Client: My target is a RelE protein from unclassified Candidatus Peregrinibacteria, possibly just one domain of it: MYKIIILKHAQKEASTLPQKDQKRISVAITSLATDPFRGKQMHGDYKGVWTIRVWPYRIMYRIEKEMVTVIVLRVGHRKDVYR

The starting design is a 94-residue minibinder: GKSPAREEFEAVNDAVVEEVAKRYPKELVKVVREASKIAKKDPKKYKKLAPKIKEKTIKILLKKGLIKSPKDVVIVIKVGPDGSGYFMIRLPKQ

Modelled complex:
Amino acid sequence: MYKIIILKHAQKEASTLPQKDQKRISVAITSLATDPFRGKQMHGDYKGVWTIRVWPYRIMYRIEKEMVTVIVLRVGHRKDVYR
Amino acid sequence: GKSPAREEFEAVNDAVVEEVAKRYPKELVKVVREASKIAKKDPKKYKKLAPKIKEKTIKILLKKGLIKSPKDVVIVIKVGPDGSGYFMIRLPKQ
């Protein structure tokens, strides 16, 4: 099982969402502990970054395999996190 | 502004310090807090000191009985081009 570290700005981004969406985001992040590779791997400027969708939002994260750790980088609407 | 990589390294560094403070002996917390300050204020110094910080961390873990040998801990040090970075500590489970 992977440990989850959520960066402070990702926590803040998530906290701005409606409470029902915060719960959906929390469930999705928790699912990464058991299978962080279920997401889509990004390329180009975001090489090494992964994403999962919780429509209309996205969660961006890294996988530190040696540490058995997921680092959640961003949470928010696609345009807000993708740029 | 700061590069995305530097912002990420600083943010991960802050998160690691918080995790160490929750779970590790105060002597190790002091080492990690000082390392975090150096990484933010003087990244070139951090780059040079990172191997020594790793050695000191292992010595503290051995002294406190948290590991039996250096190979029982995984320490990952990430250092960017400007010397900024973070390091993460994972003990064996149980």

How does it sit?

Consultant: The structures and binding effects are all computed, so they may be mistaken. On the binder's first helix, Glu8 pairs with target Arg62 and touches Leu73, Val12 rests against target Leu7 and Ile71, and Glu19 pairs with target Lys3, which is also near binder Arg23.

Two binder strands continue the interface. On the first, Val76 meets target Glu66 and Met67, and Lys78 forms a salt bridge with target Glu64. On the second, Tyr86 hydrogen-bonds to that glutamate, Met88 lies against target Met67 and Thr69, and Arg90 hydrogen-bonds to the target's Glu66 backbone while touching Met67 and Val68.

Client: With this as the template, what do V76T, K78Q and I89N do?

Consultant: Predicted binding is reduced, and the variant has no reliable placement. Two hydrophobic side chains near target Met67 turn polar, and the charge pairing with target Glu64 disappears. Any of these could be responsible.

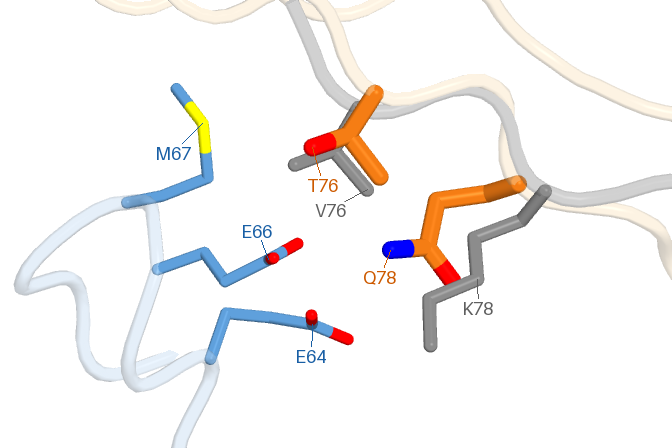
V76T and K78Q laid onto the earlier pose by target Glu64, Glu66 and Met67, with old side chains gray, new ones orange and target residues blue. Dashes in these pictures mark polar contacts in a single prediction; the description keeps to bonds found in a majority of the models.

Client: And V74T?

Consultant: Predicted binding is essentially unchanged. Val74, on the first strand, only grazes target Glu66 and Met67, while threonine settles against Glu66. This marginal position seems to tolerate a hydroxyl, but the template stays.

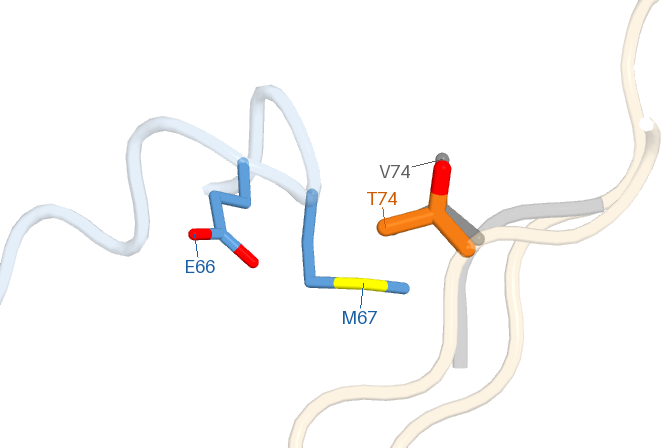
V74T beside target Glu66 and Met67.

Client: What about V12L, K54R and R90F?

Consultant: They are expected to hurt, leaving the binding mode uncertain. Leucine changes the shape facing target Leu7 and Ile71, and phenylalanine cannot make Arg90's side-chain hydrogen bonds. Binder Lys54, on the third helix, has no lasting contact to lose, but the effects cannot be separated.

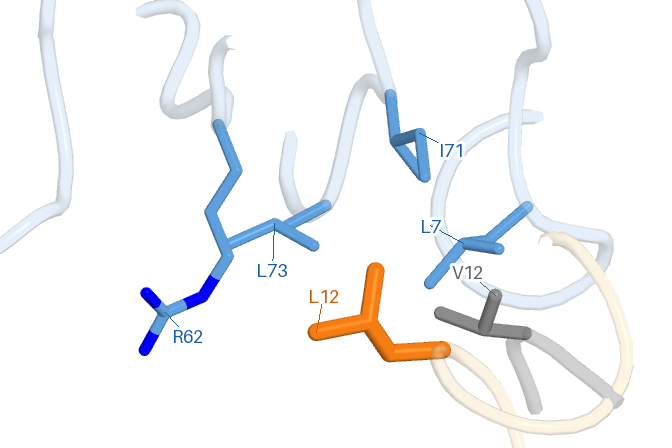
V12L with target Leu7, Arg62, Ile71 and Leu73.

Client: How do A11V, E19K and R90L fare?

Consultant: The modelled interface deteriorates, and no dependable pose emerges. Lys19 would put a positive charge where glutamate pairs with target Lys3, and Leu90 has no side-chain donor for the target's Glu66 backbone. Val11 adds bulk near target Leu7. Each is a plausible cost.

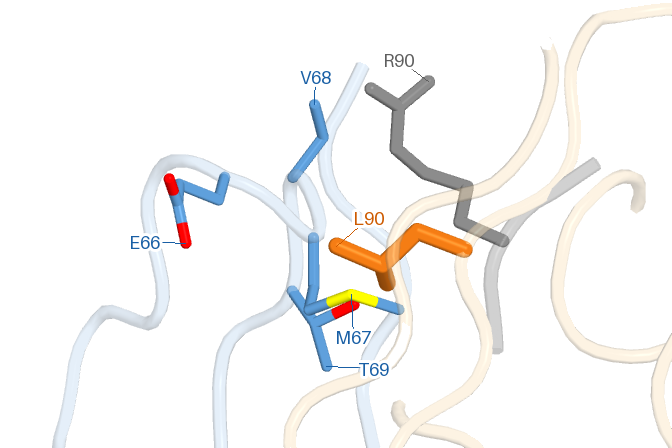
R90L laid onto the earlier pose, with target Glu66, Met67, Val68 and Thr69.

Client: Suppose we combine V74I, Y86F and M88Y.

Consultant: Predicted affinity is about level, so the template stands. Ile74 only brushes target Glu66. Phe86 gives up the hydrogen bond to target Glu64 and leans on Met67. Tyr88 keeps target Met67 but loses Thr69, and binder Arg90 leaves Met67. Perhaps the new aromatic packing offsets the losses.

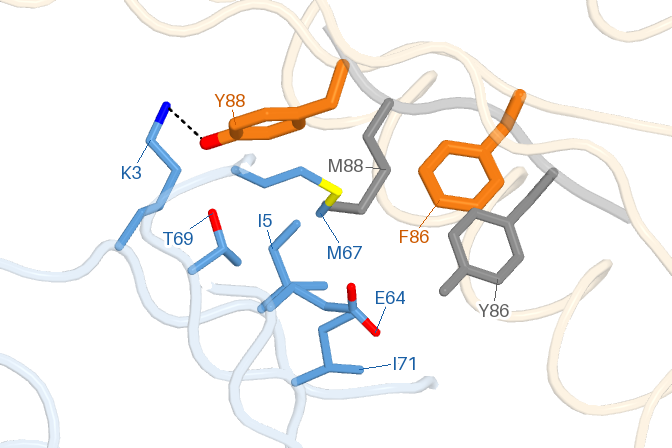
M88Y and Y86F among target Lys3, Ile5, Glu64, Met67, Thr69 and Ile71.

Client: What happens with V12I, Y46F and K78R?

Consultant: Predicted binding is improved, and this becomes the template. Ile12 keeps target Leu7 and Ile71, and its extra carbon extends the packing to Leu73. Arg78 lies along target Glu64 and bridges both it and Glu66, as suits its broad charged group. Binder position 46, on the third helix, stays off the interface. The first two look the likelier contributors, though neither is isolated.

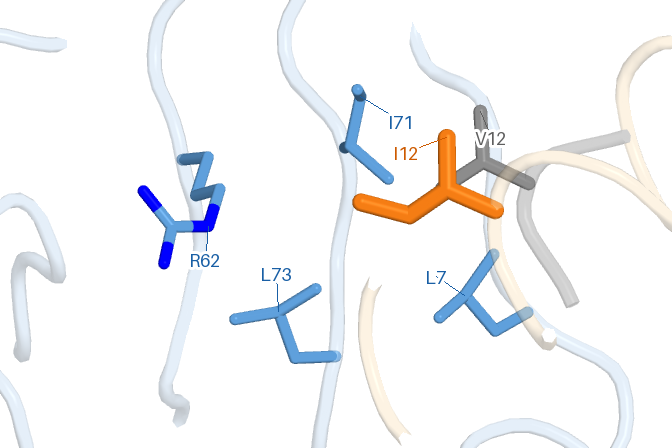
V12I with target Leu7, Arg62, Ile71 and Leu73.

Client: And I12Q on that template?

Consultant: A large predicted loss, with no trustworthy pose. Isoleucine sits against target Leu7, Ile71 and Leu73. These hydrocarbon side chains offer glutamine's amide no hydrogen-bond partners, so burying it there is probably costly.

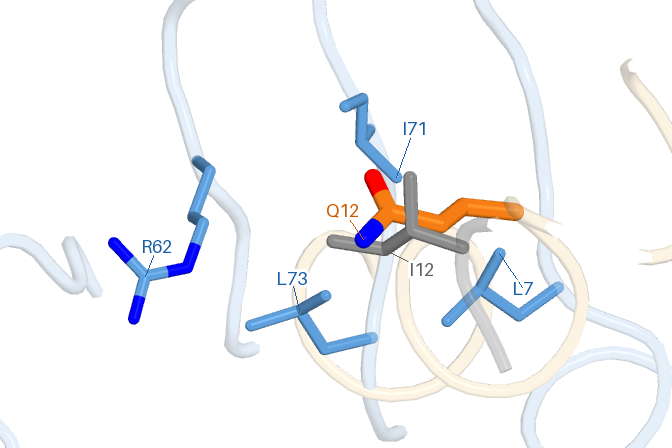
I12Q laid onto the earlier pose, facing target Leu7, Arg62, Ile71 and Leu73.

Client: What does E19D do?

Consultant: It leaves predicted binding much the same and is not carried forward. The shorter aspartate still forms the salt bridge with target Lys3, suggesting that charge matters more than length here.

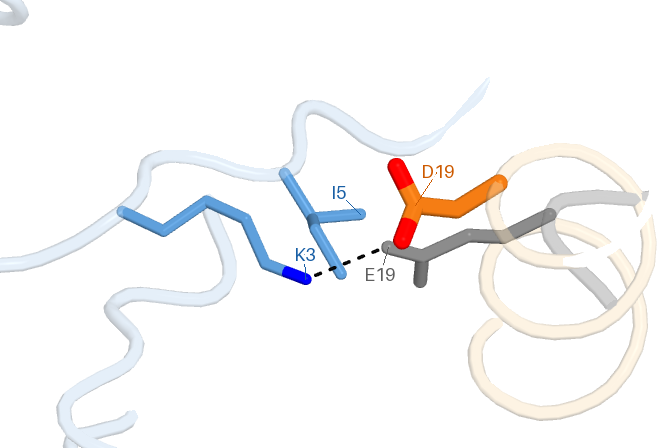
E19D near target Lys3 and Ile5.

Client: How about A11V by itself?

Consultant: Predicted affinity is lower. Valine, like alanine, only skims target Leu7, but the binder shifts. Its Glu8 loses target Arg62 and Leu73, its Ile12 loses Ile71, and its Arg78 approaches the similarly charged Arg62. New contacts from binder Val74 to target Met67 and binder Pro81 to target Tyr46 apparently fail to compensate. The branched side chain may upset how the helix sits.

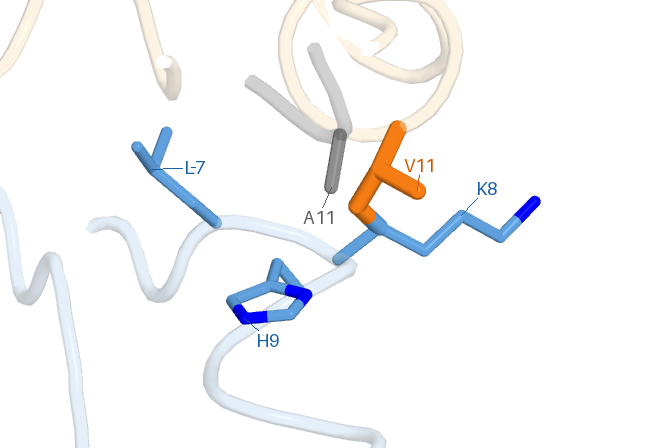
A11V, with the old binder laid onto the new pose, near target Leu7, Lys8 and His9.

Client: What comes of E8M, R78H and M88F?

Consultant: Predicted binding is sharply reduced, and the binder cannot be placed with confidence. Methionine and mostly neutral histidine remove the charges that pair with target Arg62, Glu64 and Glu66. A rigid ring also replaces flexible Met88 against target Glu64, Met67, Thr69 and Ile71. The blame cannot be divided.

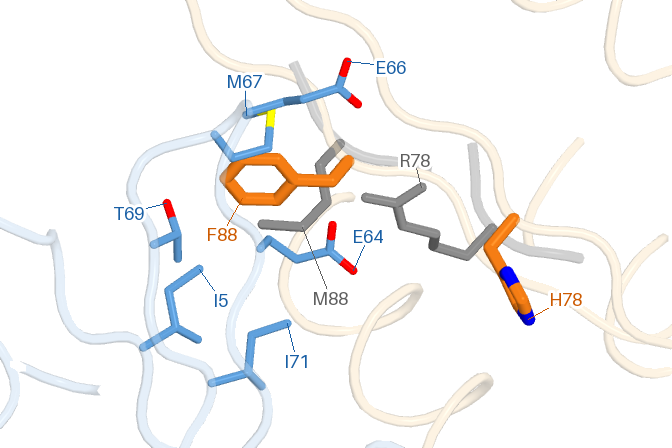
M88F and R78H laid onto the earlier pose, with target Ile5, Glu64, Glu66, Met67, Thr69 and Ile71.

Client: And R78E?

Consultant: That replacement is expected to hurt. The salt bridges to target Glu64 and Glu66 vanish, and the new negative charge sits near Glu64. This acidic patch appears to prefer a positive partner.

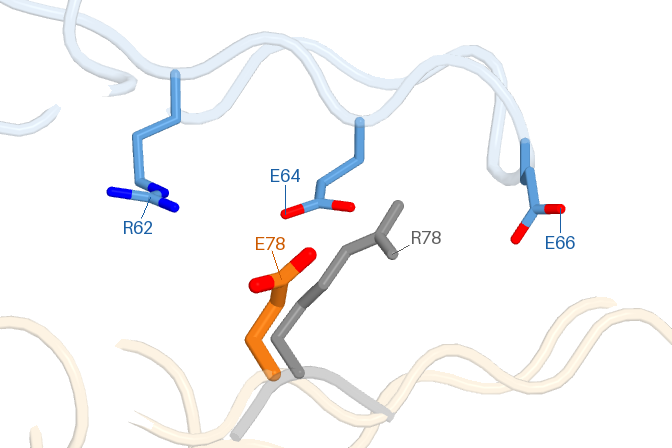
R78E beside target Arg62, Glu64 and Glu66.

Client: What about F9L, A11P and Y86F?

Consultant: The modelled interface deteriorates badly, with no credible pose. Proline could disrupt the first helix near target Leu7, and Leu9 shrinks a side chain that only grazes target Arg62. Phe86 lacks the hydroxyl for target Glu64, but it appeared earlier in a neutral combination, so I suspect the proline most.

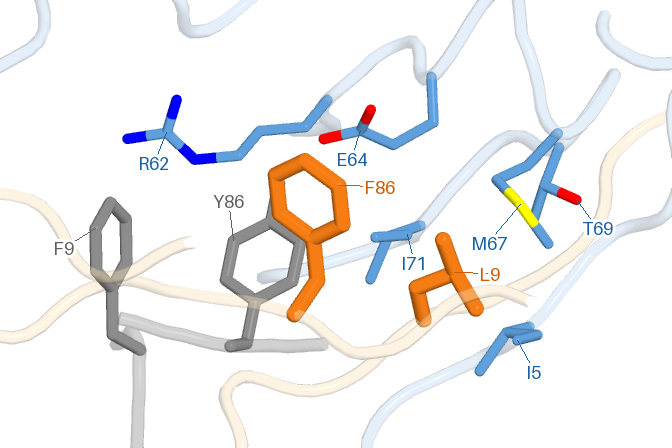
Y86F and F9L laid onto the earlier pose, with target Ile5, Arg62, Glu64, Met67, Thr69 and Ile71.

Client: How does I89F fare?

Consultant: A large predicted gain, making it the template. The contacts do not explain it: both side chains, on the second strand, only brush target Met67, and binder Met88 even loses target Thr69. The ring might steady the binder's own fold, but that is a guess.

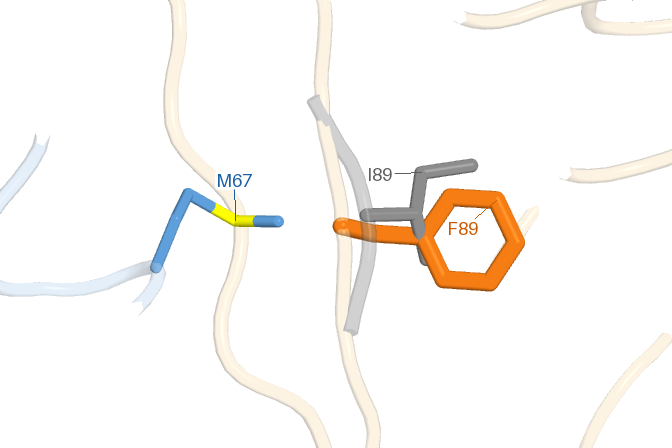
I89F near target Met67.

Client: And R6Q, R23M and F87M together?

Consultant: Predicted affinity is higher, and all three enter the template. Met23 just reaches target Lys3 and lacks arginine's positive charge, which may relieve repulsion. Binder positions 6 and 87 have no persistent target contact before or after. Elsewhere, binder Met88 regains target Thr69, Glu8 loses its packing against target Arg62, and Arg90 loses a hydrogen bond to the target's Met67 backbone. No one replacement can take the credit.

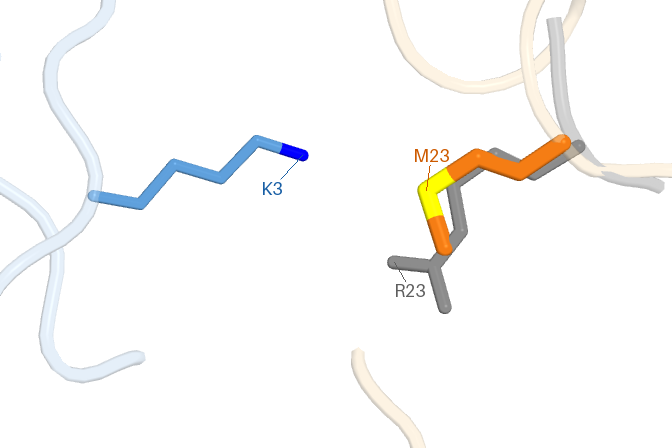
R23M beside target Lys3.

Client: What does F89I do here?

Consultant: Predicted binding is greatly reduced. Either residue only skims target Met67, and binder Met88 actually gains contact with target Glu64. The preference for phenylalanine thus holds in both directions, still unexplained by the contacts.

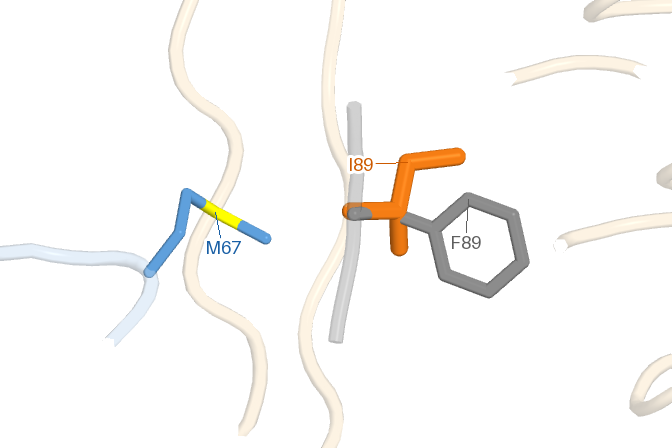
F89I near target Met67.

Client: What about R78K, Y86R and R90K?

Consultant: They are expected to hurt considerably. Lys78 bridges target Glu64 but not Glu66, and Arg86 loses tyrosine's hydrogen bond and packing with Glu64. Lys90 touches target Met67 and Val68 but drops the bond to the Glu66 backbone. Binder Val74 also leaves target Glu66, and Met88 leaves Thr69 and Ile71. Positive charge alone seems insufficient without the right shape.

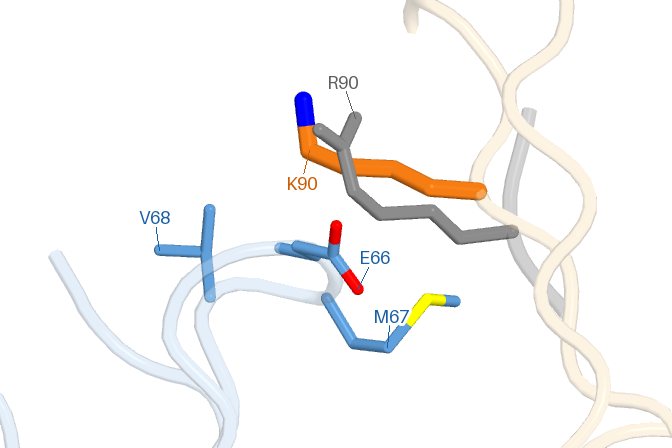
R90K with target Glu66, Met67 and Val68.

Client: And E8D, A11R and A15L?

Consultant: Predicted affinity is much lower. Asp8 keeps target Leu73 but pairs with Arg74 instead of Arg62. Arg11 meets target His9 and brings its positive charge near that same Arg74. Leu15 presses against target Ile5 and Leu7, which alanine only grazes, and binder Pro4 reaches target Tyr46. However, binder Glu19 loses target Lys3 and Ile5, and Met88 loses Thr69. The added bulk may displace the helix.

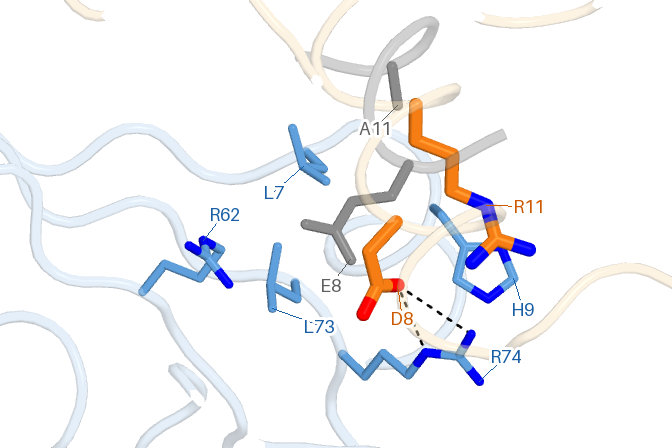
E8D and A11R among target Leu7, His9, Arg62, Leu73 and Arg74.

Client: What happens with I75L, R78K and F89I?

Consultant: The predicted loss is large. Lys78 makes neither of arginine's salt bridges and hardly reaches target Glu64. Position 75 stays off the interface, and Ile89 still only brushes target Met67. Binder Met88 gains target Glu64, and Arg90 moves its backbone bond from target Glu66 to Met67. F89I alone is already very costly, so lysine's share is unclear.

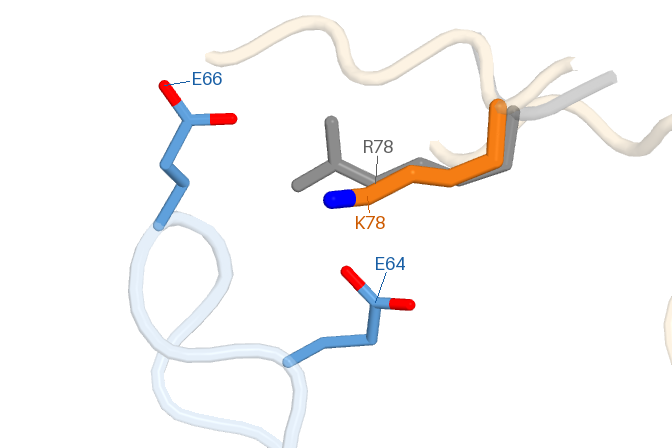
R78K beside target Glu64 and Glu66.

Client: How about I12D, Y86F and M88Q?

Consultant: Predicted binding is heavily reduced, with no convincing placement. Aspartate would put a charge against target Leu7 and Ile71, where even neutral glutamine fares badly. Phe86 cannot hydrogen-bond to target Glu64, and Gln88 brings polarity to target Met67, Thr69 and Ile71. All three could contribute.

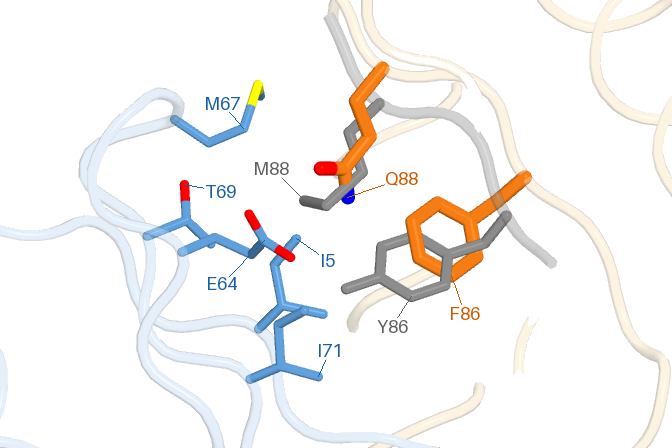
M88Q and Y86F laid onto the earlier pose, with target Ile5, Glu64, Met67, Thr69 and Ile71.

Client: Which design comes out best overall?

Consultant: The template carrying R6Q, V12I, R23M, Y46F, K78R, F87M and I89F: GKSPAQEEFEAINDAVVEEVAKMYPKELVKVVREASKIAKKDPKKFKKLAPKIKEKTIKILLKKGLIKSPKDVVIVIRVGPDGSGYMMFRLPKQ

Its predicted binding is far better than the start's, and its interface is confidently modelled.

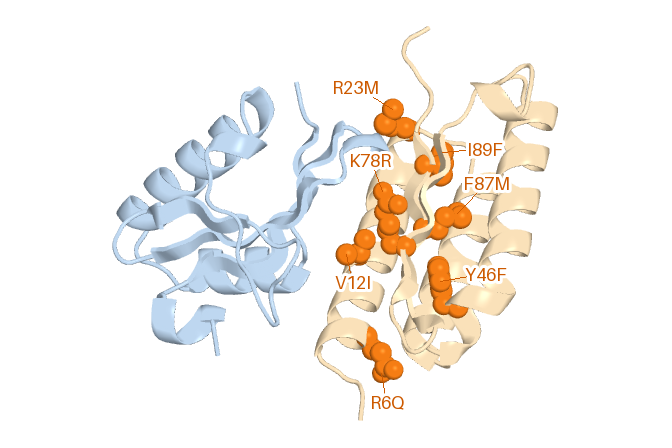
The final complex, target pale blue and binder pale orange, with side chains that differ from the start as orange spheres.

Client: So what does this target want from a binder?

Consultant: The predictions favor hydrophobic contacts flanked by matched charges. On the helix, that means Ile12 against target Leu7 and Ile71, with acidic residues around it: Glu8 for target Arg62, Glu18 for target Lys8, and glutamate or aspartate at 19 for target Lys3.

On the strands, they favor Arg78 spanning target Glu64 and Glu66, and Phe89 over isoleucine despite its slight contact. The best design also keeps Val74 and Val76 against target Glu66, Tyr86 bonded to target Glu64, Met88 across target Met67, Thr69 and Ile71, and Arg90 bonded to the target's Glu66 backbone. Position 74 accepts threonine, while the evidence at 76, 86, 88 and 90 comes only from combined replacements.

They disfavor polar residues at 12, a negative charge at 78 and isoleucine at 89. Alanine looks safest at 11, where even valine shifts the pose, and uncharged Met23 near target Lys3 is a reasonable choice, though its own contribution is uncertain.